Student: What chemical problem does this site on bacterial adenosylcobinamide kinase pose?

Tutor: It mixes hydrophobic patches, charged side chains and glycine-rich loops with exposed backbone. A binder must cover the greasy parts while satisfying the polar groups it buries. All structures and binding effects here are computed, and none has been tested experimentally.

Student: The target sequence is: MAKMIFVTGGARSGKSRYAQQLAEQQPGDLLYIAPAQIQDEEMAARVELHRESRGERWQLLEEPLWLVDRLPDAVTGKGALLLDCVTLWLANLSFHFAEKPGPVLAEVDRLIELAWQLEEPLYLVSNELGGGIVPENRLARKFRDLAGIVNQRLAAASDEAWLMVAGLPVRLK

The starting minibinder, our first template, is: NDRDADEVLFLVGEAMALMRALYRIAEKISEEDDEDSEDDEEILEEFVREFRKLRRKLIRELEDLQQ

Folding the sequences together gives this model.
Amino acid sequence: MAKMIFVTGGARSGKSRYAQQLAEQQPGDLLYIAPAQIQDEEMAARVELHRESRGERWQLLEEPLWLVDRLPDAVTGKGALLLDCVTLWLANLSFHFAEKPGPVLAEVDRLIELAWQLEEPLYLVSNELGGGIVPENRLARKFRDLAGIVNQRLAAASDEAWLMVAGLPVRLK
Amino acid sequence: NDRDADEVLFLVGEAMALMRALYRIAEKISEEDDEDSEDDEEILEEFVREFRKLRRKLIRELEDLQQ
């Protein structure tokens, strides 16, 4: 049984829906990991709308940074985990570590190790940020490069990797 | 799309630049007492509000990108 499943693609390619569909093939309750934390009424309304659309099988973990510390307890009673998305998690970590890549990469490596120790599969949604115009902002370029490195590590560590193109899944491994 | 990914990168860059300014102001406040620490705290609070706005925009843009 696959332990890590990486799903990537461009804008409006169907990444989140496909990853959710894959996770829903697992039995029991499902854990949606959102790297966002509710901070105002508008965000709370969006979170509730998304919660309703996902259905009753999906339970929510809101954790912007310390996923690896929270997951061992949060996975109890779940059949699968979905992180949507890696890109936001990396942004949060980069903000926290003042754009130093070392600590960010260390947390990614810890997530990979944890995923291999857990019995429950982990579905990862991420974005391809490198196909467009090179950003003028130096910090944006650093983040783009870091996100690329992380996507490579996650894809390499995953048992399955999918590229979504126009709603169609293309298996990469 | 390239446009949506470019917007994510722009928002991240803007948010990081603002975080650098926040660290600078916070460091100034932690130095020896000055008579304007209340003003500096107001500036810090404004920068925190602006950072939260950028993060909210980033979250929304990533949600659109995920669709």

Binder M16 lies against target S94, F95, E99, L139 and F143, and binder R60 forms a salt bridge with target E42. Which way does M16V/R60T move binding?

Tutor: Predicted binding deteriorates. No reliable pose emerges, so contacts cannot explain the loss, and neither change can be blamed alone.

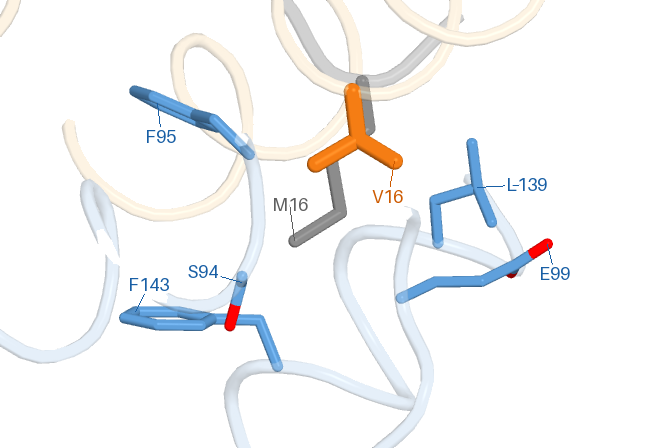
M16V with target S94, F95, E99, L139 and F143, showing the old side chain in gray, the new in orange and target residues in blue. Only one of the repeated predictions is pictured each time, with dashes for its possible hydrogen bonds; the text follows the consensus of the predictions, so the two can differ.

Student: Binder N1 grazes target G10 and A11. Would N1S give me a better binder?

Tutor: No, a predicted equivalent, so the template stays. Serine only brushes target A11, suggesting this terminus contributes little.

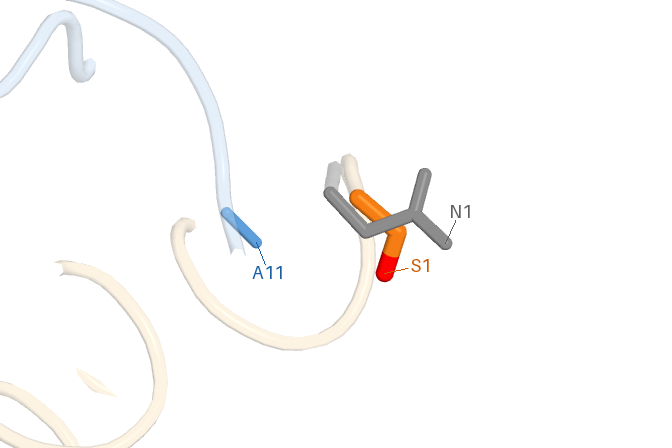
N1S beside target A11.

Student: Binder F51, in the second helix, rests on target F95. Would F51L make the complex more or less stable?

Tutor: Less stable, as modeled. The placement is uncertain, so a need for aromatic packing is only a guess.

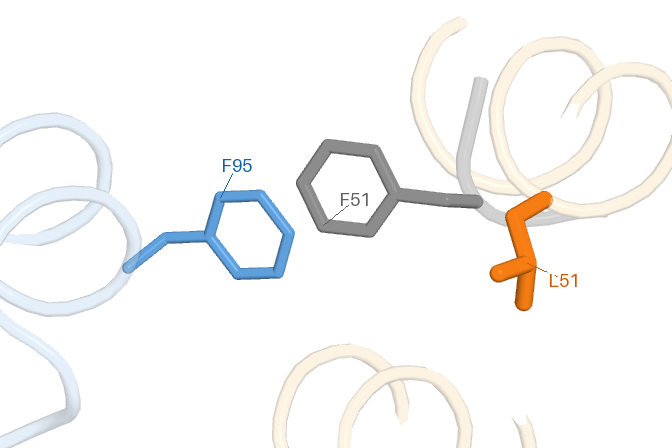
F51L beside target F95.

Student: Binder A5, in the first helix, touches target L129. Does A5P enhance binding?

Tutor: No, predicted binding is diminished. There is no dependable pose, but proline lacks a backbone NH and may distort the helix.

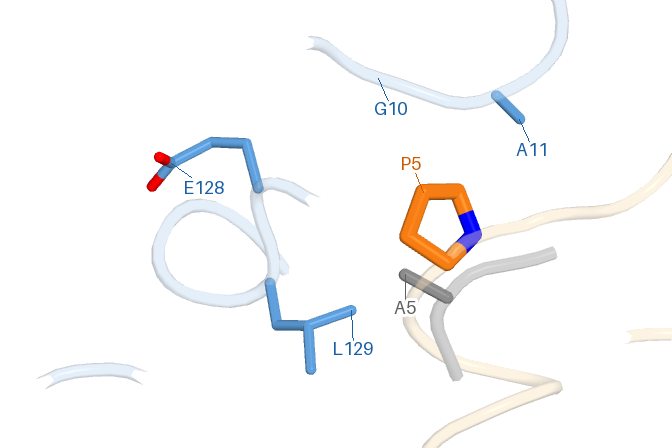
A5P with target G10, A11, E128 and L129.

Student: Binder L9 sits among target L129, P135 and R144. Is L9F a poorer binder than the template?

Tutor: Yes, it is predicted to be poorer. Its contacts are unresolved, though the ring may be too bulky.

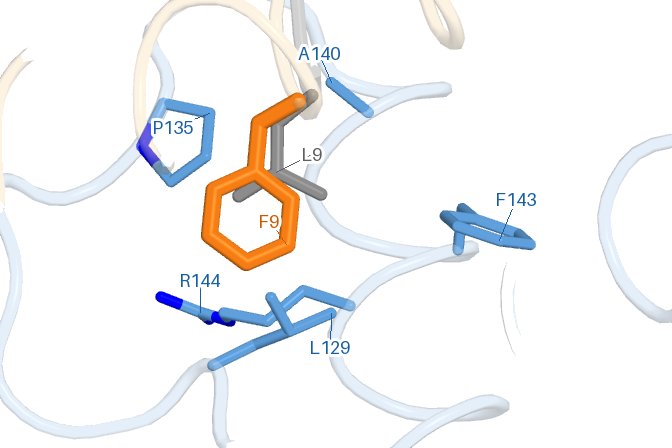
L9F with target L129, P135, A140, F143 and R144.

Student: Back at binder M16, by target F95, L139 and F143, which way does M16L move binding?

Tutor: Predicted binding improves, and this becomes the template. Leucine keeps target S94, F95, E99 and L139 but leaves F143. It may fit this patch with less flexibility to give up than methionine.

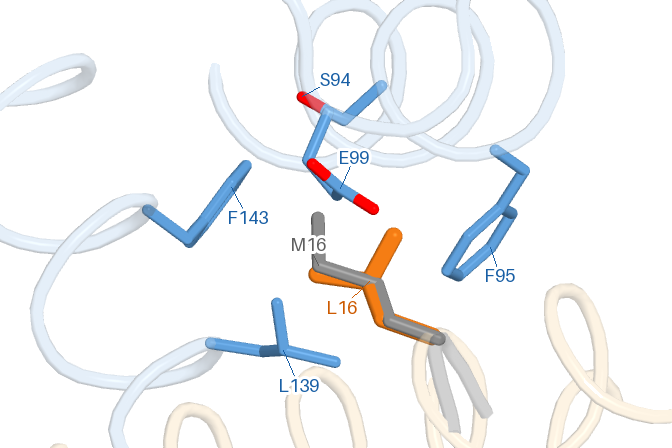
M16L with target S94, F95, E99, L139 and F143.

Student: Binder R55, in the second helix, hydrogen-bonds to target Q39. Would ordering R55Y get me a better binder?

Tutor: Yes, a far better one by prediction, and the new template. Tyrosine contacts target Q37, M43, L88, N92 and F95, hydrogen-bonding to N92 and the Q37 backbone. Binder Y23 also gains target H96 and A98. The new ring probably fills a hydrophobic hollow while its hydroxyl satisfies the polar rim.

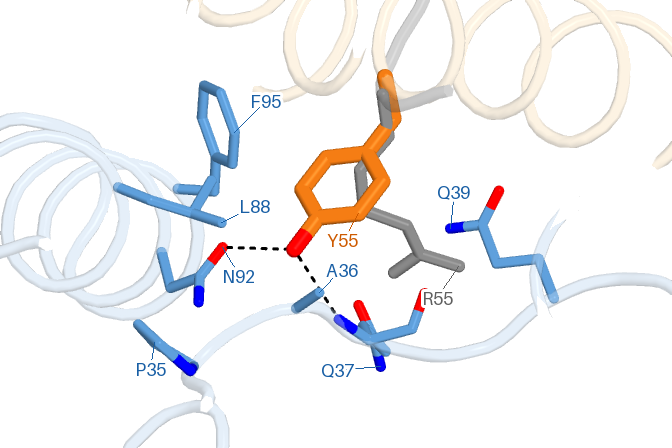
R55Y with target Q37, Q39, L88, N92 and F95.

Student: Binder L9 touches target L129, P135 and R144, and binder L16 covers the patch around target F95. Would L9I/L16F make the complex more or less stable?

Tutor: Far less stable, as modeled. Both positions keep their partners, and isoleucine adds target A140, but binder Y23 loses a hydrogen bond to the target F95 backbone. Poor shape fit is plausible, though the contacts hardly explain so large a drop or say which change causes it.

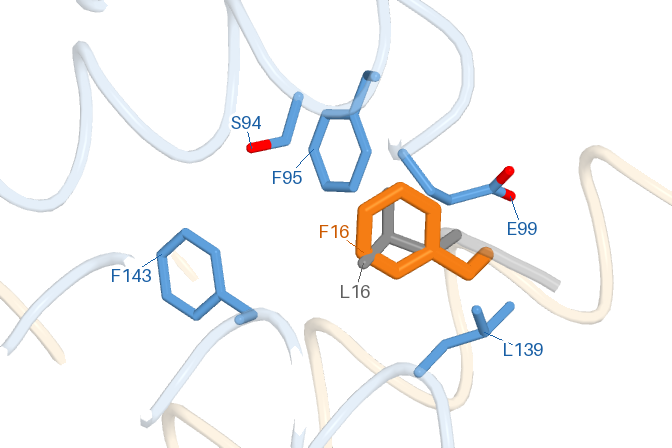
L16F with target S94, F95, E99, L139 and F143.

Student: Binder Q66 ends the second helix against target K15 and C85. Does Q66N enhance binding?

Tutor: Yes, predicted binding is enhanced, and the change is kept. Asparagine hydrogen-bonds to target D84 and N127, its backbone bonds to target S16, and binder Q67 gains a backbone bond to target S13. The shorter amide seems to seat the tail against this polar pocket.

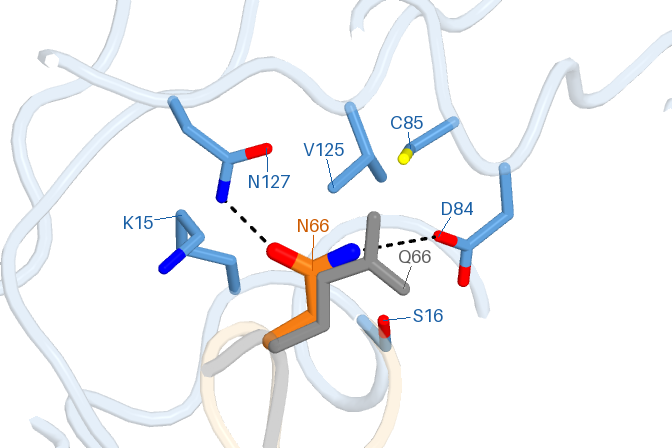
Q66N with target K15, S16, D84, C85, V125 and N127.

Student: Binder D2 touches target G132, and binder R60 pairs with target E42 near the like-charged R46. Is D2H/R60E poorer than the template?

Tutor: No, it is predicted to be equivalent, and is not kept. Histidine bonds to the target G131 backbone, while glutamate finds no lasting partner. The effects may cancel, or both may be small.

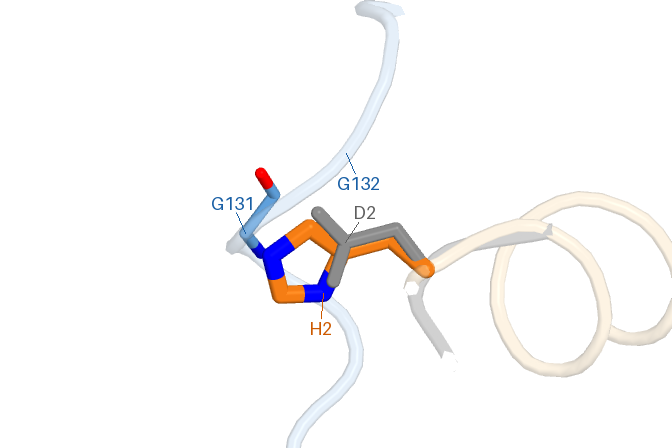
D2H with target G131 and G132.

Student: Binder V12, in the first helix, meets target F143. Which way does V12L move binding?

Tutor: Neither way, by prediction, so valine stays. Leucine adds target A91, but losses elsewhere, including binder A5 against target L129, may offset that.

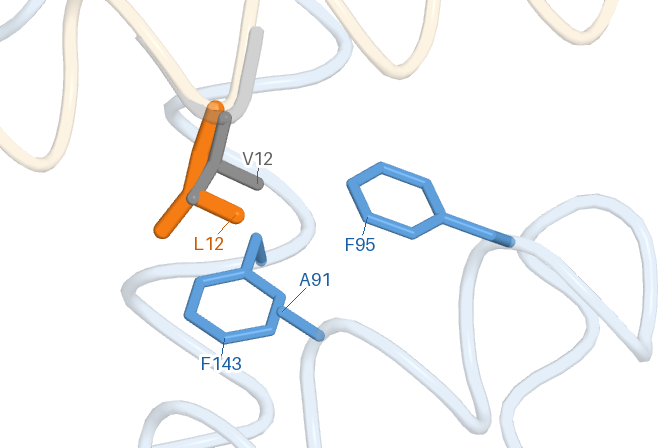
V12L with target A91, F95 and F143.

Student: The backbone of binder G13 hydrogen-bonds to target N137. Would G13A give me a better binder?

Tutor: No, a worse one is predicted. Alanine touches target L139 and A140, but the N137 bond disappears, as do binder D6's bond to target I133 and binder L9's contact with target P135. The methyl probably pushes the helix off this loop.

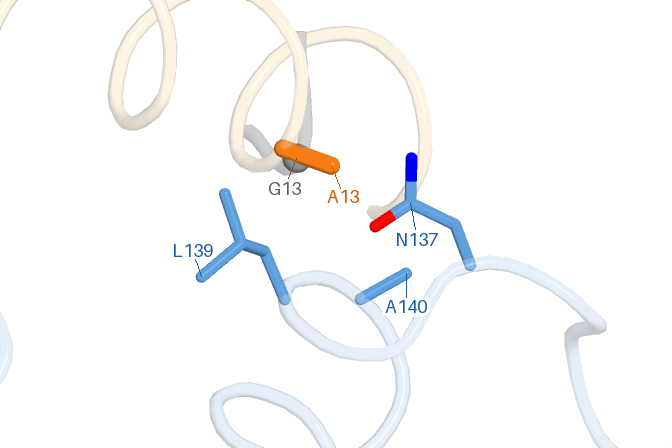
G13A with target N137, L139 and A140.

Student: Binder I59 contacts target A36 and L88, and binder L65 contacts target A11 and N127. Would I59V/L65M make the complex more or less stable?

Tutor: More stable, as modeled, so both enter the template. Valine adds target M43, and methionine keeps leucine's contacts, including backbone bonds to target R12 and K15. Binder V8 now reaches target L129, and binder N66 bonds to target K15. The helices may settle more snugly, but neither change can take sole credit.

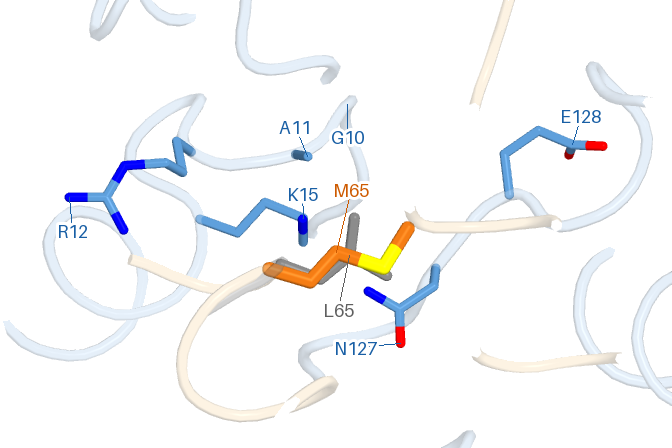
L65M with target A11, R12, K15 and N127.

Student: Binder E63 forms a salt bridge with target R46. Does E63S enhance binding?

Tutor: No, predicted binding is essentially unaltered, and glutamate stays. Serine has no persistent contact, so the bridge probably adds little, as is common when water competes for charges.

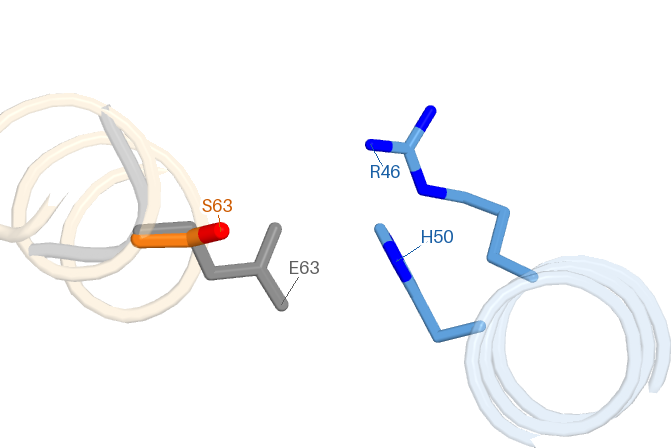
E63S with target R46 and H50.

Student: Returning to binder V12 against target F143, is V12I a poorer binder?

Tutor: No, a predicted equivalent, leaving the template unchanged. Like leucine, isoleucine adds target A91, apparently without benefit.

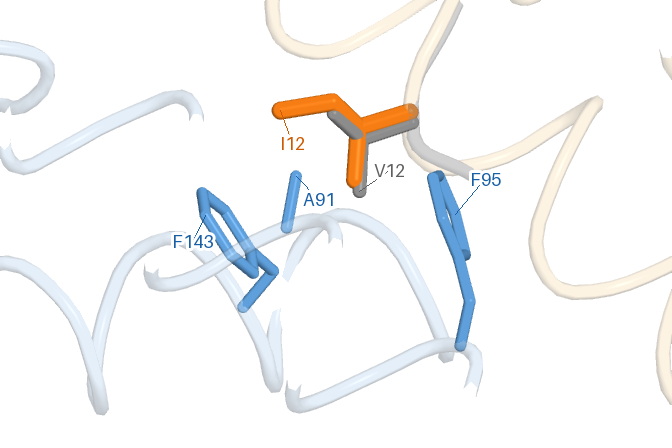
V12I with target A91, F95 and F143.

Student: Binder R60 bridges to target E42 and lies against R46. Which way does R60E alone move binding?

Tutor: No shift is predicted, so arginine stays. Glutamate touches target R46 but sits near E42. Either charge meets one like-charged neighbor, which may explain the tie.

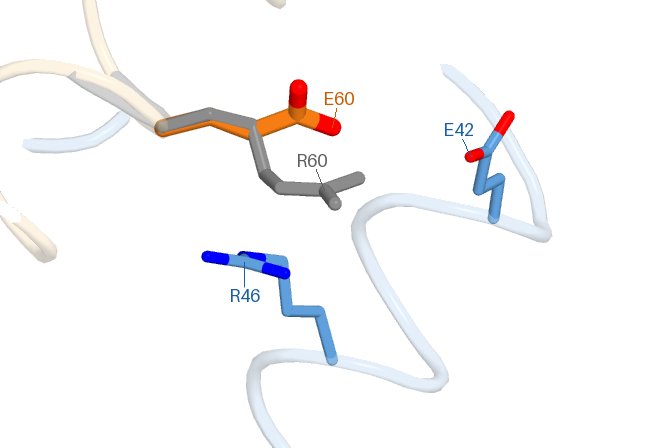
R60E with target E42 and R46.

Student: Binder V8 leans on target L129. Would ordering V8I get me a better binder?

Tutor: No, an equivalent one by prediction, and it is not kept. Isoleucine touches the same residue, so its extra carbon seems to add nothing.

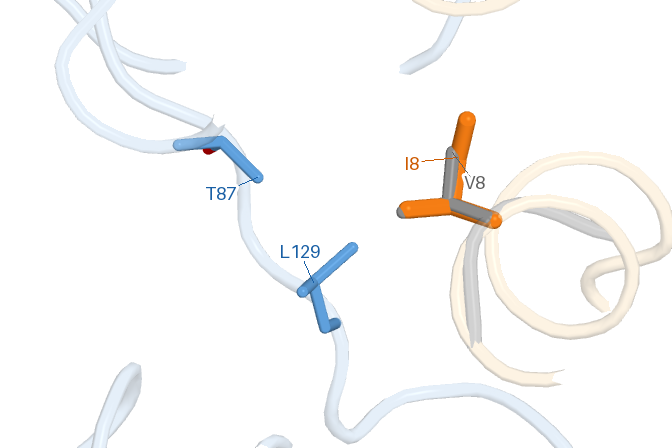
V8I with target T87 and L129.

Student: Which design is best overall?

Tutor: M16L/R55Y/I59V/L65M/Q66N, which has a confidently modeled interface and is predicted to bind far better than the start: NDRDADEVLFLVGEALALMRALYRIAEKISEEDDEDSEDDEEILEEFVREFRKLYRKLVRELEDMNQ

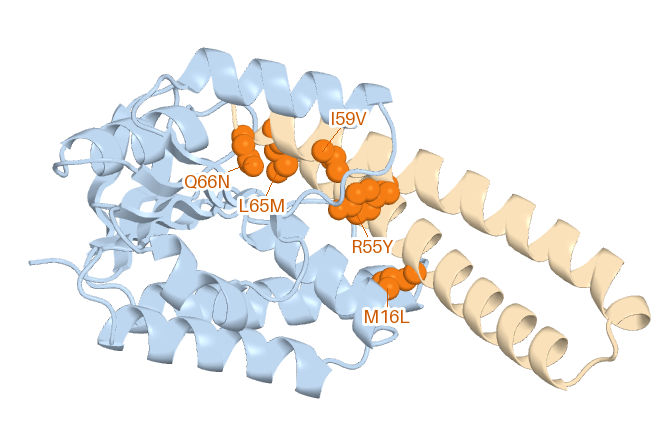
The final complex, with the target pale blue, the binder pale orange and side chains that differ from the start as orange spheres.

Student: What does this target want from a binder?

Tutor: Above all, the predictions favor tyrosine at binder position 55, packing against target L88 and F95 while making hydrogen bonds. They also favor leucine at binder 16, asparagine at 66 for the pocket around target D84 and N127, and binder V59 together with M65, with the tail's backbone bonded along target R12 to S16.

On the binder, they favor keeping A5, L9, G13 and F51. That means avoiding proline at 5, phenylalanine at 9, even alanine at 13 and leucine at 51, along with the pairs L9I/L16F and M16V/R60T. Slightly larger aliphatic side chains are tolerated at binder 8 and 12, and the charges at 60 and 63 seem to matter little. Close hydrophobic fit and well-placed hydrogen bonds appear to carry this interface.